Client: Which surface of the flagellar assembly factor FliW, from Eubacteriales, does this nanobody cover?

The target is: MEEKQIKIKIPLGIPGFETYHEWNLILEKDTHLAQLVAINSEYVGFVLTHPEVYFPLYIEEIELDFEGEQILSVQCDTKLEVWNILCLDNDVLKTTINLKAPIIINLEKQLGYQLILNEEKYNSKVLLFSQKEERNCSEGVTG

The starting binder is: DVQLQASGGGSVQAGGSLRLSCVASQNISSFADLGWYRQVPGSQRERVALILLGLTGYAGSVEGRFTISRDNAKNSIYLQMNNLKPEDSAVYYCRANDYDTYWGQGTQVTVSS

Modelled complex:
Amino acid sequence: MEEKQIKIKIPLGIPGFETYHEWNLILEKDTHLAQLVAINSEYVGFVLTHPEVYFPLYIEEIELDFEGEQILSVQCDTKLEVWNILCLDNDVLKTTINLKAPIIINLEKQLGYQLILNEEKYNSKVLLFSQKEERNCSEGVTG
Amino acid sequence: DVQLQASGGGSVQAGGSLRLSCVASQNISSFADLGWYRQVPGSQRERVALILLGLTGYAGSVEGRFTISRDNAKNSIYLQMNNLKPEDSAVYYCRANDYDTYWGQGTQVTVSS
């Protein structure tokens, strides 16, 4: 109960790992971070973050495609979560985030889908901690 | 809402040490993204040290001299500062990040030559 594990089916898999369709989403209680670990493989897993913590406008800019709506069984008032893969480094300041290919999860239905964003502005290796990330209290923040 | 209270600042001669503490109003074990920042008047707040998922990172100007740590039992974040230099003088802020960003009120560090 302290750490939640939820089985997630990703029917189309993840590029490079297409044969893995069943995953455990391991949620760190009350954090924006998670692990996604392939069932039946001890070596395949990803560290995920909610992107809005670091890139607030990203969620507002992306739209799920028709394939994703079908795979995720999207219905009226379906709540979807957006997770992006982190590539951690021993120097945490070199950690990158894949903004090009978010993983969209319907937790209620236990379904996942990796959406590939084709627009040039989305890169697969973006520094998580850029200089602009340290924005002061006056950088468009109320309060 | 999370409230962070920073303490441990003060005046010290160059070469000296200080240990900053930051106590959270909620269980910090739920924060995987914790850090210390500093600011001199008229400048932007700069990142000094960061913890993410147990990994640490430091600004180049403090690497090897500063150590960030956490103590979940005491609900606290620490910054051990050794071999302090006058250019380390600033107000130091702790930060906890999740869906919202929480800042401590700051603690002044003054290093005299």

Consultant: It covers a largely hydrophobic patch formed by target L33, L88, V92, L93 and F129, along with H50 and Y54. CDR2 supplies much of the packing, helped by CDR1, CDR3 and framework R47. Numbering is sequential along each chain, with no antibody scheme. Every structure and outcome here is computed, and none is measured.

Client: What does T56Y in CDR2 do?

Consultant: It scores below the starting design, which remains our reference, the best design so far. Binder T56 makes a backbone-to-backbone hydrogen bond with target V92. The mutant cannot be placed reliably on the target, so its contacts offer no explanation.

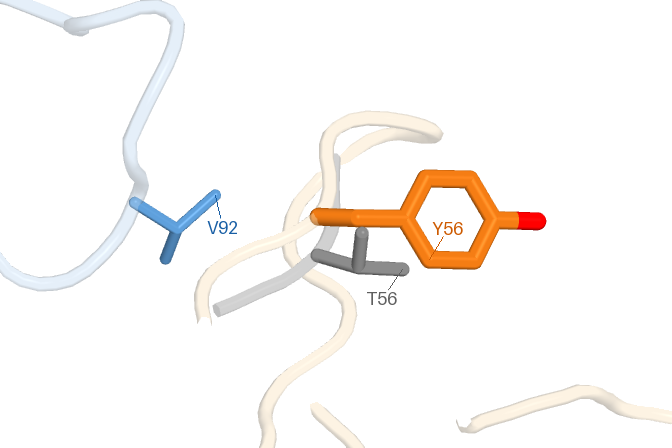
T56Y beside target V92, with the old side chain gray, the new one orange and target residues blue. These views use one predicted model apiece and draw its polar contacts as dashes; the text counts only contacts that most of the models share.

Client: And G54D in CDR2 with N97L in CDR3?

Consultant: That mutant is superior by the score and becomes the reference. Binder N97 only grazes target H32, V53 and Y54, whereas leucine packs against V53 and Y54. Binder A32 also gains target T31. Position 54 has no stable contact either way, so better nonpolar packing at 97 is the likelier cause, though neither mutation is isolated.

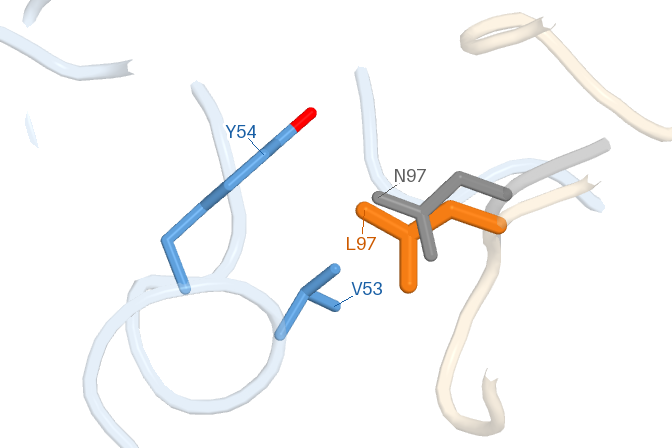
N97L beside target V53 and Y54.

Client: How about F31K in CDR1 with Y58W in CDR2?

Consultant: It scores far below the reference, and both are dropped. Binder F31 lightly brushes target T31, as Y58 does target D91 and L93. The mutant has no dependable pose, and such faint contacts do not explain so large a loss.

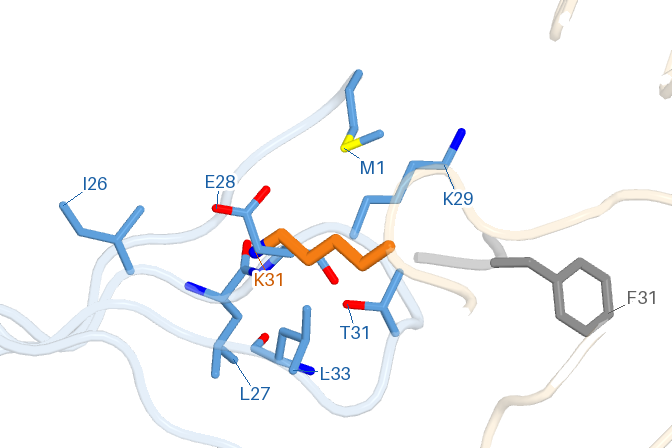
F31K laid onto the earlier design's pose, near target M1, E28, T31 and L33.

Client: What about L52M alone, in CDR2?

Consultant: This scores above the reference and is carried forward. Methionine packs against target V92 and F129 as leucine does, but the binder shifts. Its A32 trades target T31 and L33 for H32, and its D33 loses a hydrogen bond to target Y54. The longer, flexible side chain may settle better into this hydrophobic patch.

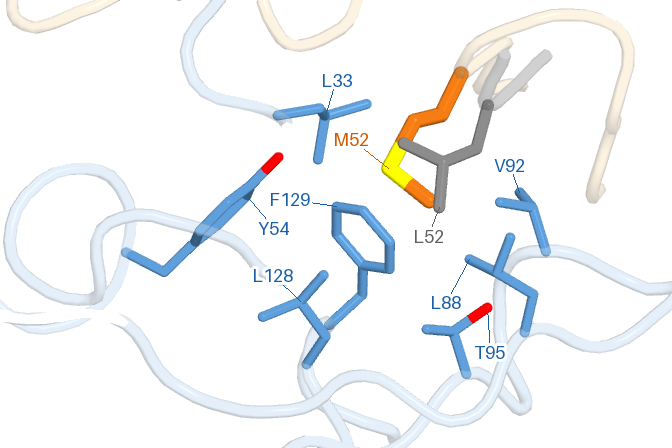
L52M among target L33, L88, V92, L128 and F129.

Client: And the CDR2 pair L50M and L55M?

Consultant: They are far inferior by the score, so both leucines stay. Position 50 still meets target V92, L93 and F129, and 55 still meets L88 and V92. The binder even gains contacts, including a salt bridge from its R95 to target E133. The contacts leave the loss unexplained, although leucine's branched shape may fit one or both sites better.

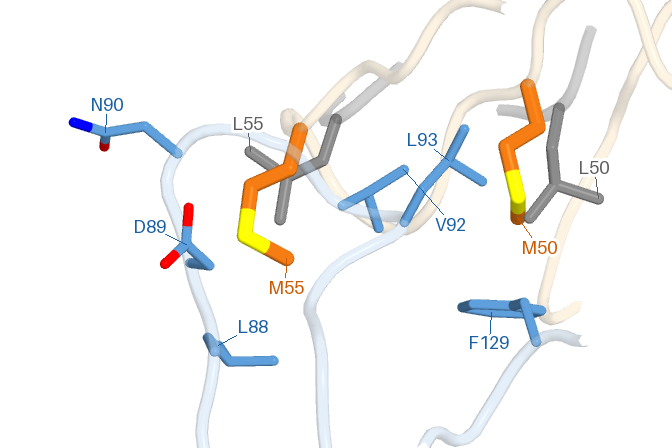
L50M and L55M beside target L88, V92, L93 and F129.

Client: What happens with L55W and T56S, also in CDR2?

Consultant: The mutant falls far below the reference and is set aside. Tryptophan keeps the packing with target L88 and V92, serine keeps the backbone bond to V92, and binder R47 adds a salt bridge to target E133. Bulk at 55 or lost branching at 56 could matter, but the contacts do not show it.

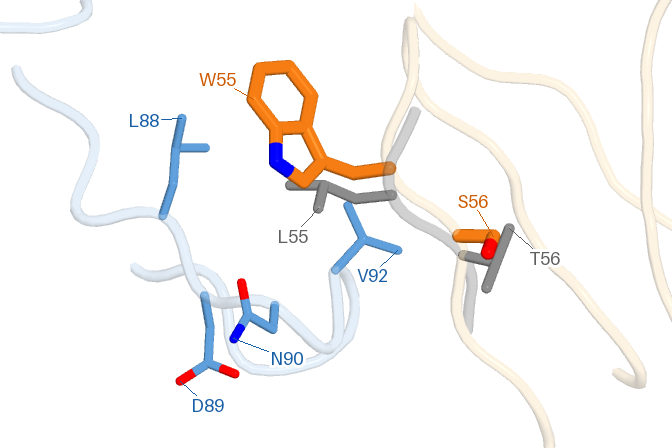
L55W and T56S beside target L88, D89, N90 and V92.

Client: How do M52T and T56M fare in that loop?

Consultant: They score far lower, and the reference stands. With no trustworthy pose, the fate of the contacts with target V92 and F129 is unknown. Threonine may be too short and polar to replace binder M52, but T56M could also be responsible.

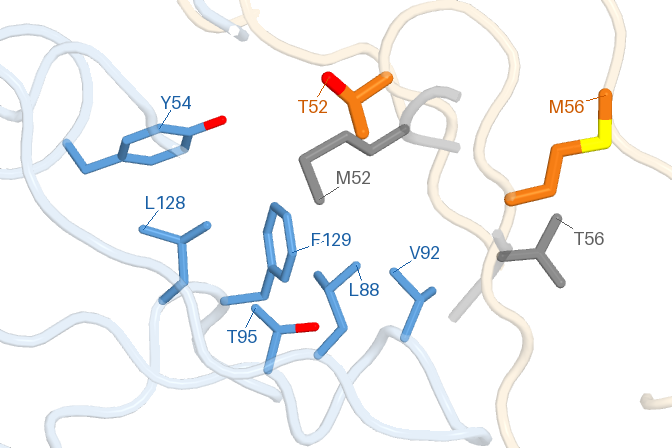
M52T and T56M near target L88, V92, L128 and F129.

Client: Suppose D33S in CDR1 accompanies L50M and L55K.

Consultant: That is far inferior by the score, and none is kept. Binder positions 33 and 50 retain their packing partners. Lysine at 55 keeps target V92 but exchanges packing with L88 for a hydrogen bond to N90. Elsewhere some contacts form, while binder A32 loses target H32 and binder L97 loses target V53. A charge beside this nonpolar patch may be costly, though three mutations blur the cause.

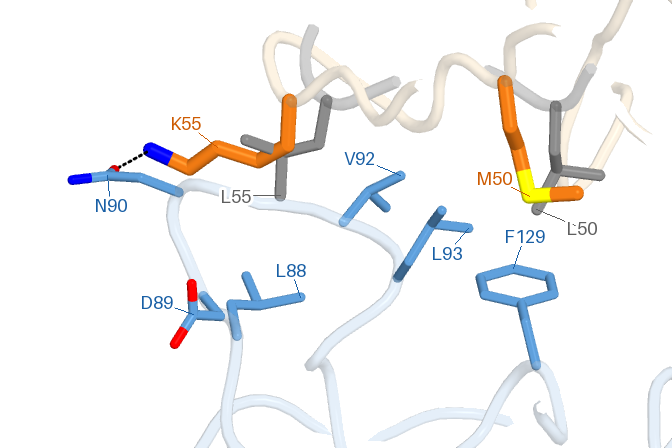
L50M and L55K beside target L88, N90, V92, L93 and F129.

Client: What of S29L, T56Y and L97H, one in each CDR?

Consultant: Together they score above the reference and replace it. Histidine at 97 packs against target V53 and hydrogen-bonds to its backbone, which a leucine side chain cannot do. Binder L29 makes no lasting contact, and Y56 keeps the backbone bond to target V92. As the pose moves, binder D33 regains target Y54, M52 reaches target L128, and A32 leaves target H32. The histidine's bond plausibly helps. T56Y, unfavorable alone earlier, is tolerated in this setting.

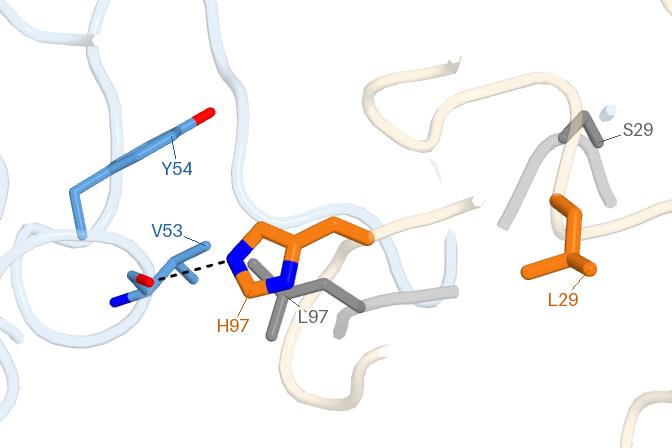
L97H and S29L, with target V53 and Y54.

Client: And L55A in CDR2, with D98L and T101Y in CDR3?

Consultant: This mutant scores far below the reference and is discarded. Alanine at 55 touches target V92 but no longer reaches L88. Leucine at 98 gives up aspartate's hydrogen bond to target H32, while 101 has no consistent contact either way. Either loss might outweigh the packing gained with target T95 and Y54.

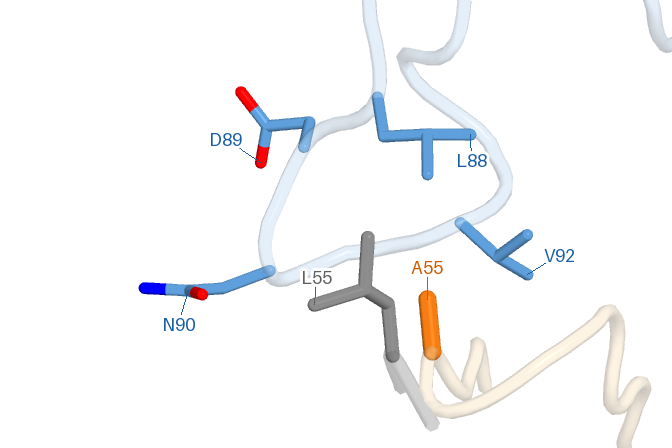
L55A beside target L88, D89, N90 and V92.

Client: What do M52W and Y56T do in CDR2?

Consultant: They are superior by the score, giving a new reference. Tryptophan keeps methionine's partners, target V92, L128 and F129, and adds L33, L86 and L88. The restored threonine keeps the backbone bond to V92. Among other changes, binder R47 gains a hydrogen bond to the target's F129 backbone, while binder D33 loses its bond to target Y54. The broad ring spanning the hydrophobic patch is the likeliest contributor, though it does not come alone.

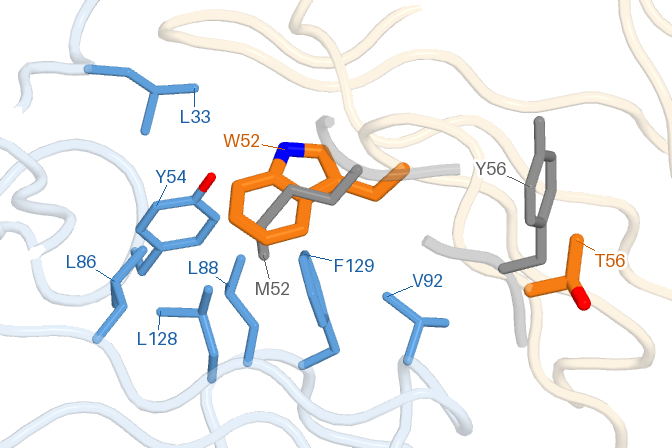
M52W and Y56T among target L33, L86, L88, V92, L128 and F129.

Client: How about D33A in CDR1 with H97L in CDR3?

Consultant: The pair scores below the reference, so neither is adopted. Alanine at 33 still rests against target F129. Leucine at 97 loses the backbone bond to target V53 and the packing with V53 and Y54, and merely skims T142 and G143. That lost anchor probably accounts for the decline.

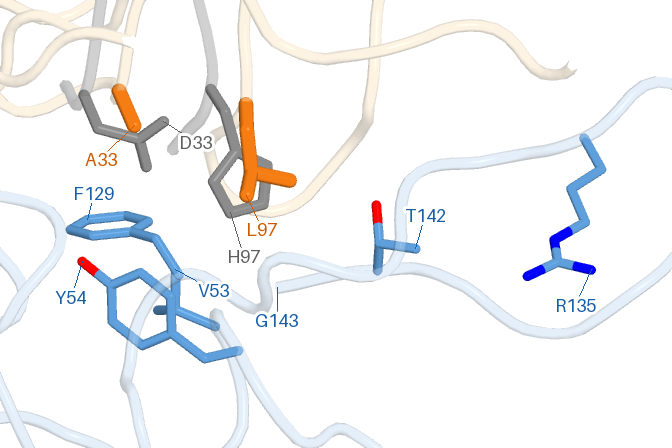
H97L and D33A with target V53, Y54, F129, T142 and G143.

Client: And D33F, W52M and D98L, across the three CDRs?

Consultant: By the score they are far inferior, and the reference holds. Phenylalanine at 33 takes over much of the tryptophan's patch, including target L33, L86, V92 and L128, while methionine at 52 hardly engages. Leucine at 98 bonds to target H32 through its own backbone. The binder shifts, and its R47 loses the bond to target F129. Apparently a ring supplied from another position is no substitute in this combination.

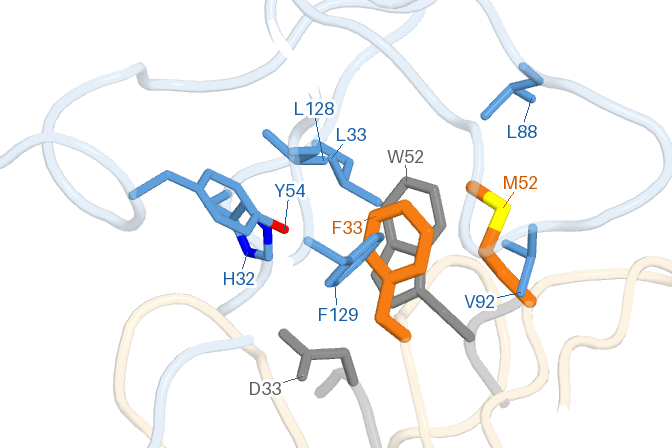
W52M and D33F among target H32, L33, V92, L128 and F129.

Client: What about S30F in CDR1 with W52F in CDR2?

Consultant: It scores about level with the reference, which is retained. Position 30 only brushes target M1 either way. Phenylalanine at 52 keeps all of tryptophan's partners except target L128, and binder L53 gains target L88. This suggests that either aromatic ring can serve.

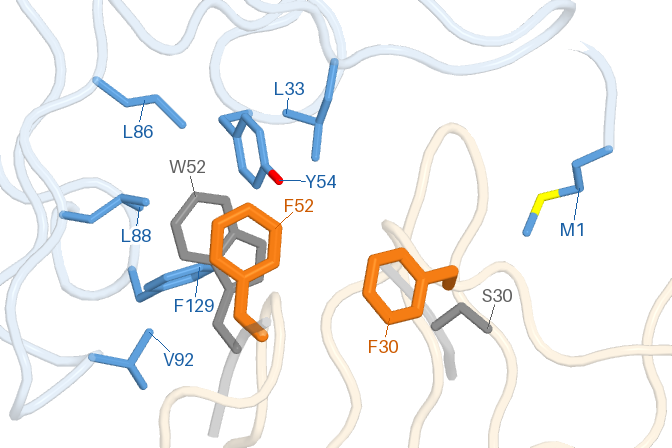
W52F and S30F with target M1, L33, L86, L88, V92 and F129.

Client: And D100N with Y102S in CDR3?

Consultant: The score is essentially unchanged, and the reference stays. Neither position holds a steady contact before or after, which fits the neutral result, although binder W52 loses target L128.

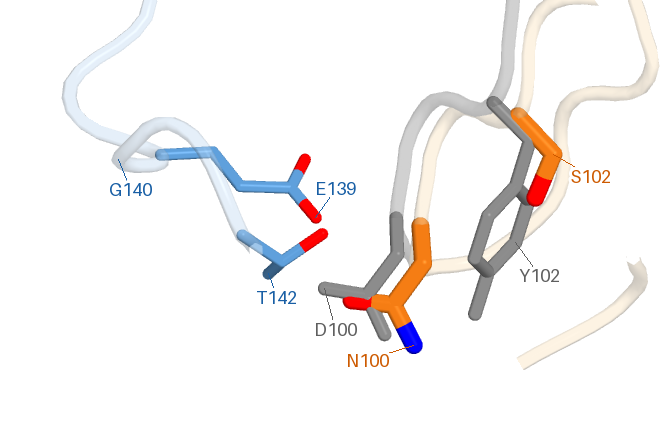
Y102S and D100N with target E139, G140 and T142.

Client: Which design is best overall?

Consultant: It is the reference established by M52W and Y56T: DVQLQASGGGSVQAGGSLRLSCVASQNILSFADLGWYRQVPGSQRERVALIWLDLTGYAGSVEGRFTISRDNAKNSIYLQMNNLKPEDSAVYYCRAHDYDTYWGQGTQVTVSS

It differs from the start by S29L, L52W, G54D and N97H, scores far above it, and has a confidently predicted interface.

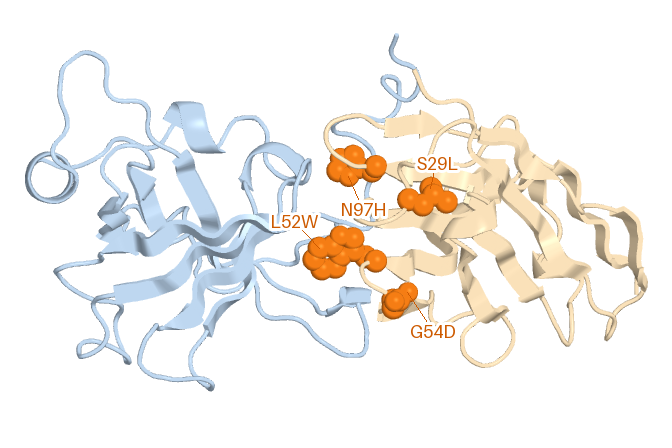
The whole final complex, with the target pale blue, the binder pale orange and side chains that differ from the start as orange spheres.

Client: So what does this target want from a binder?

Consultant: The predictions favor a hydrophobic CDR2 centered on an aromatic residue at 52, tryptophan or phenylalanine, covering target L33, L86, L88, V92 and F129. They favor keeping leucine at binder 50 and 55, since every mutant replacing either scores far lower, though always with other mutations present. Position 56 bonds to target V92 through its backbone, and threonine is the safer choice there.

Around that core, the favored design uses histidine at 97 for the backbone of target V53, aspartate at 98 for target H32, arginine at 47 for the backbone of target F129, and phenylalanine at 31 against target T31 and L33. Binder positions 30, 100 and 102 appear tolerant. The predictions argue against combinations that put a small polar residue at 52, move the ring from 52 to 33, or make 55 tiny, bulky or charged. An added salt bridge to target E133 does not rescue the mutants that alter those core leucines.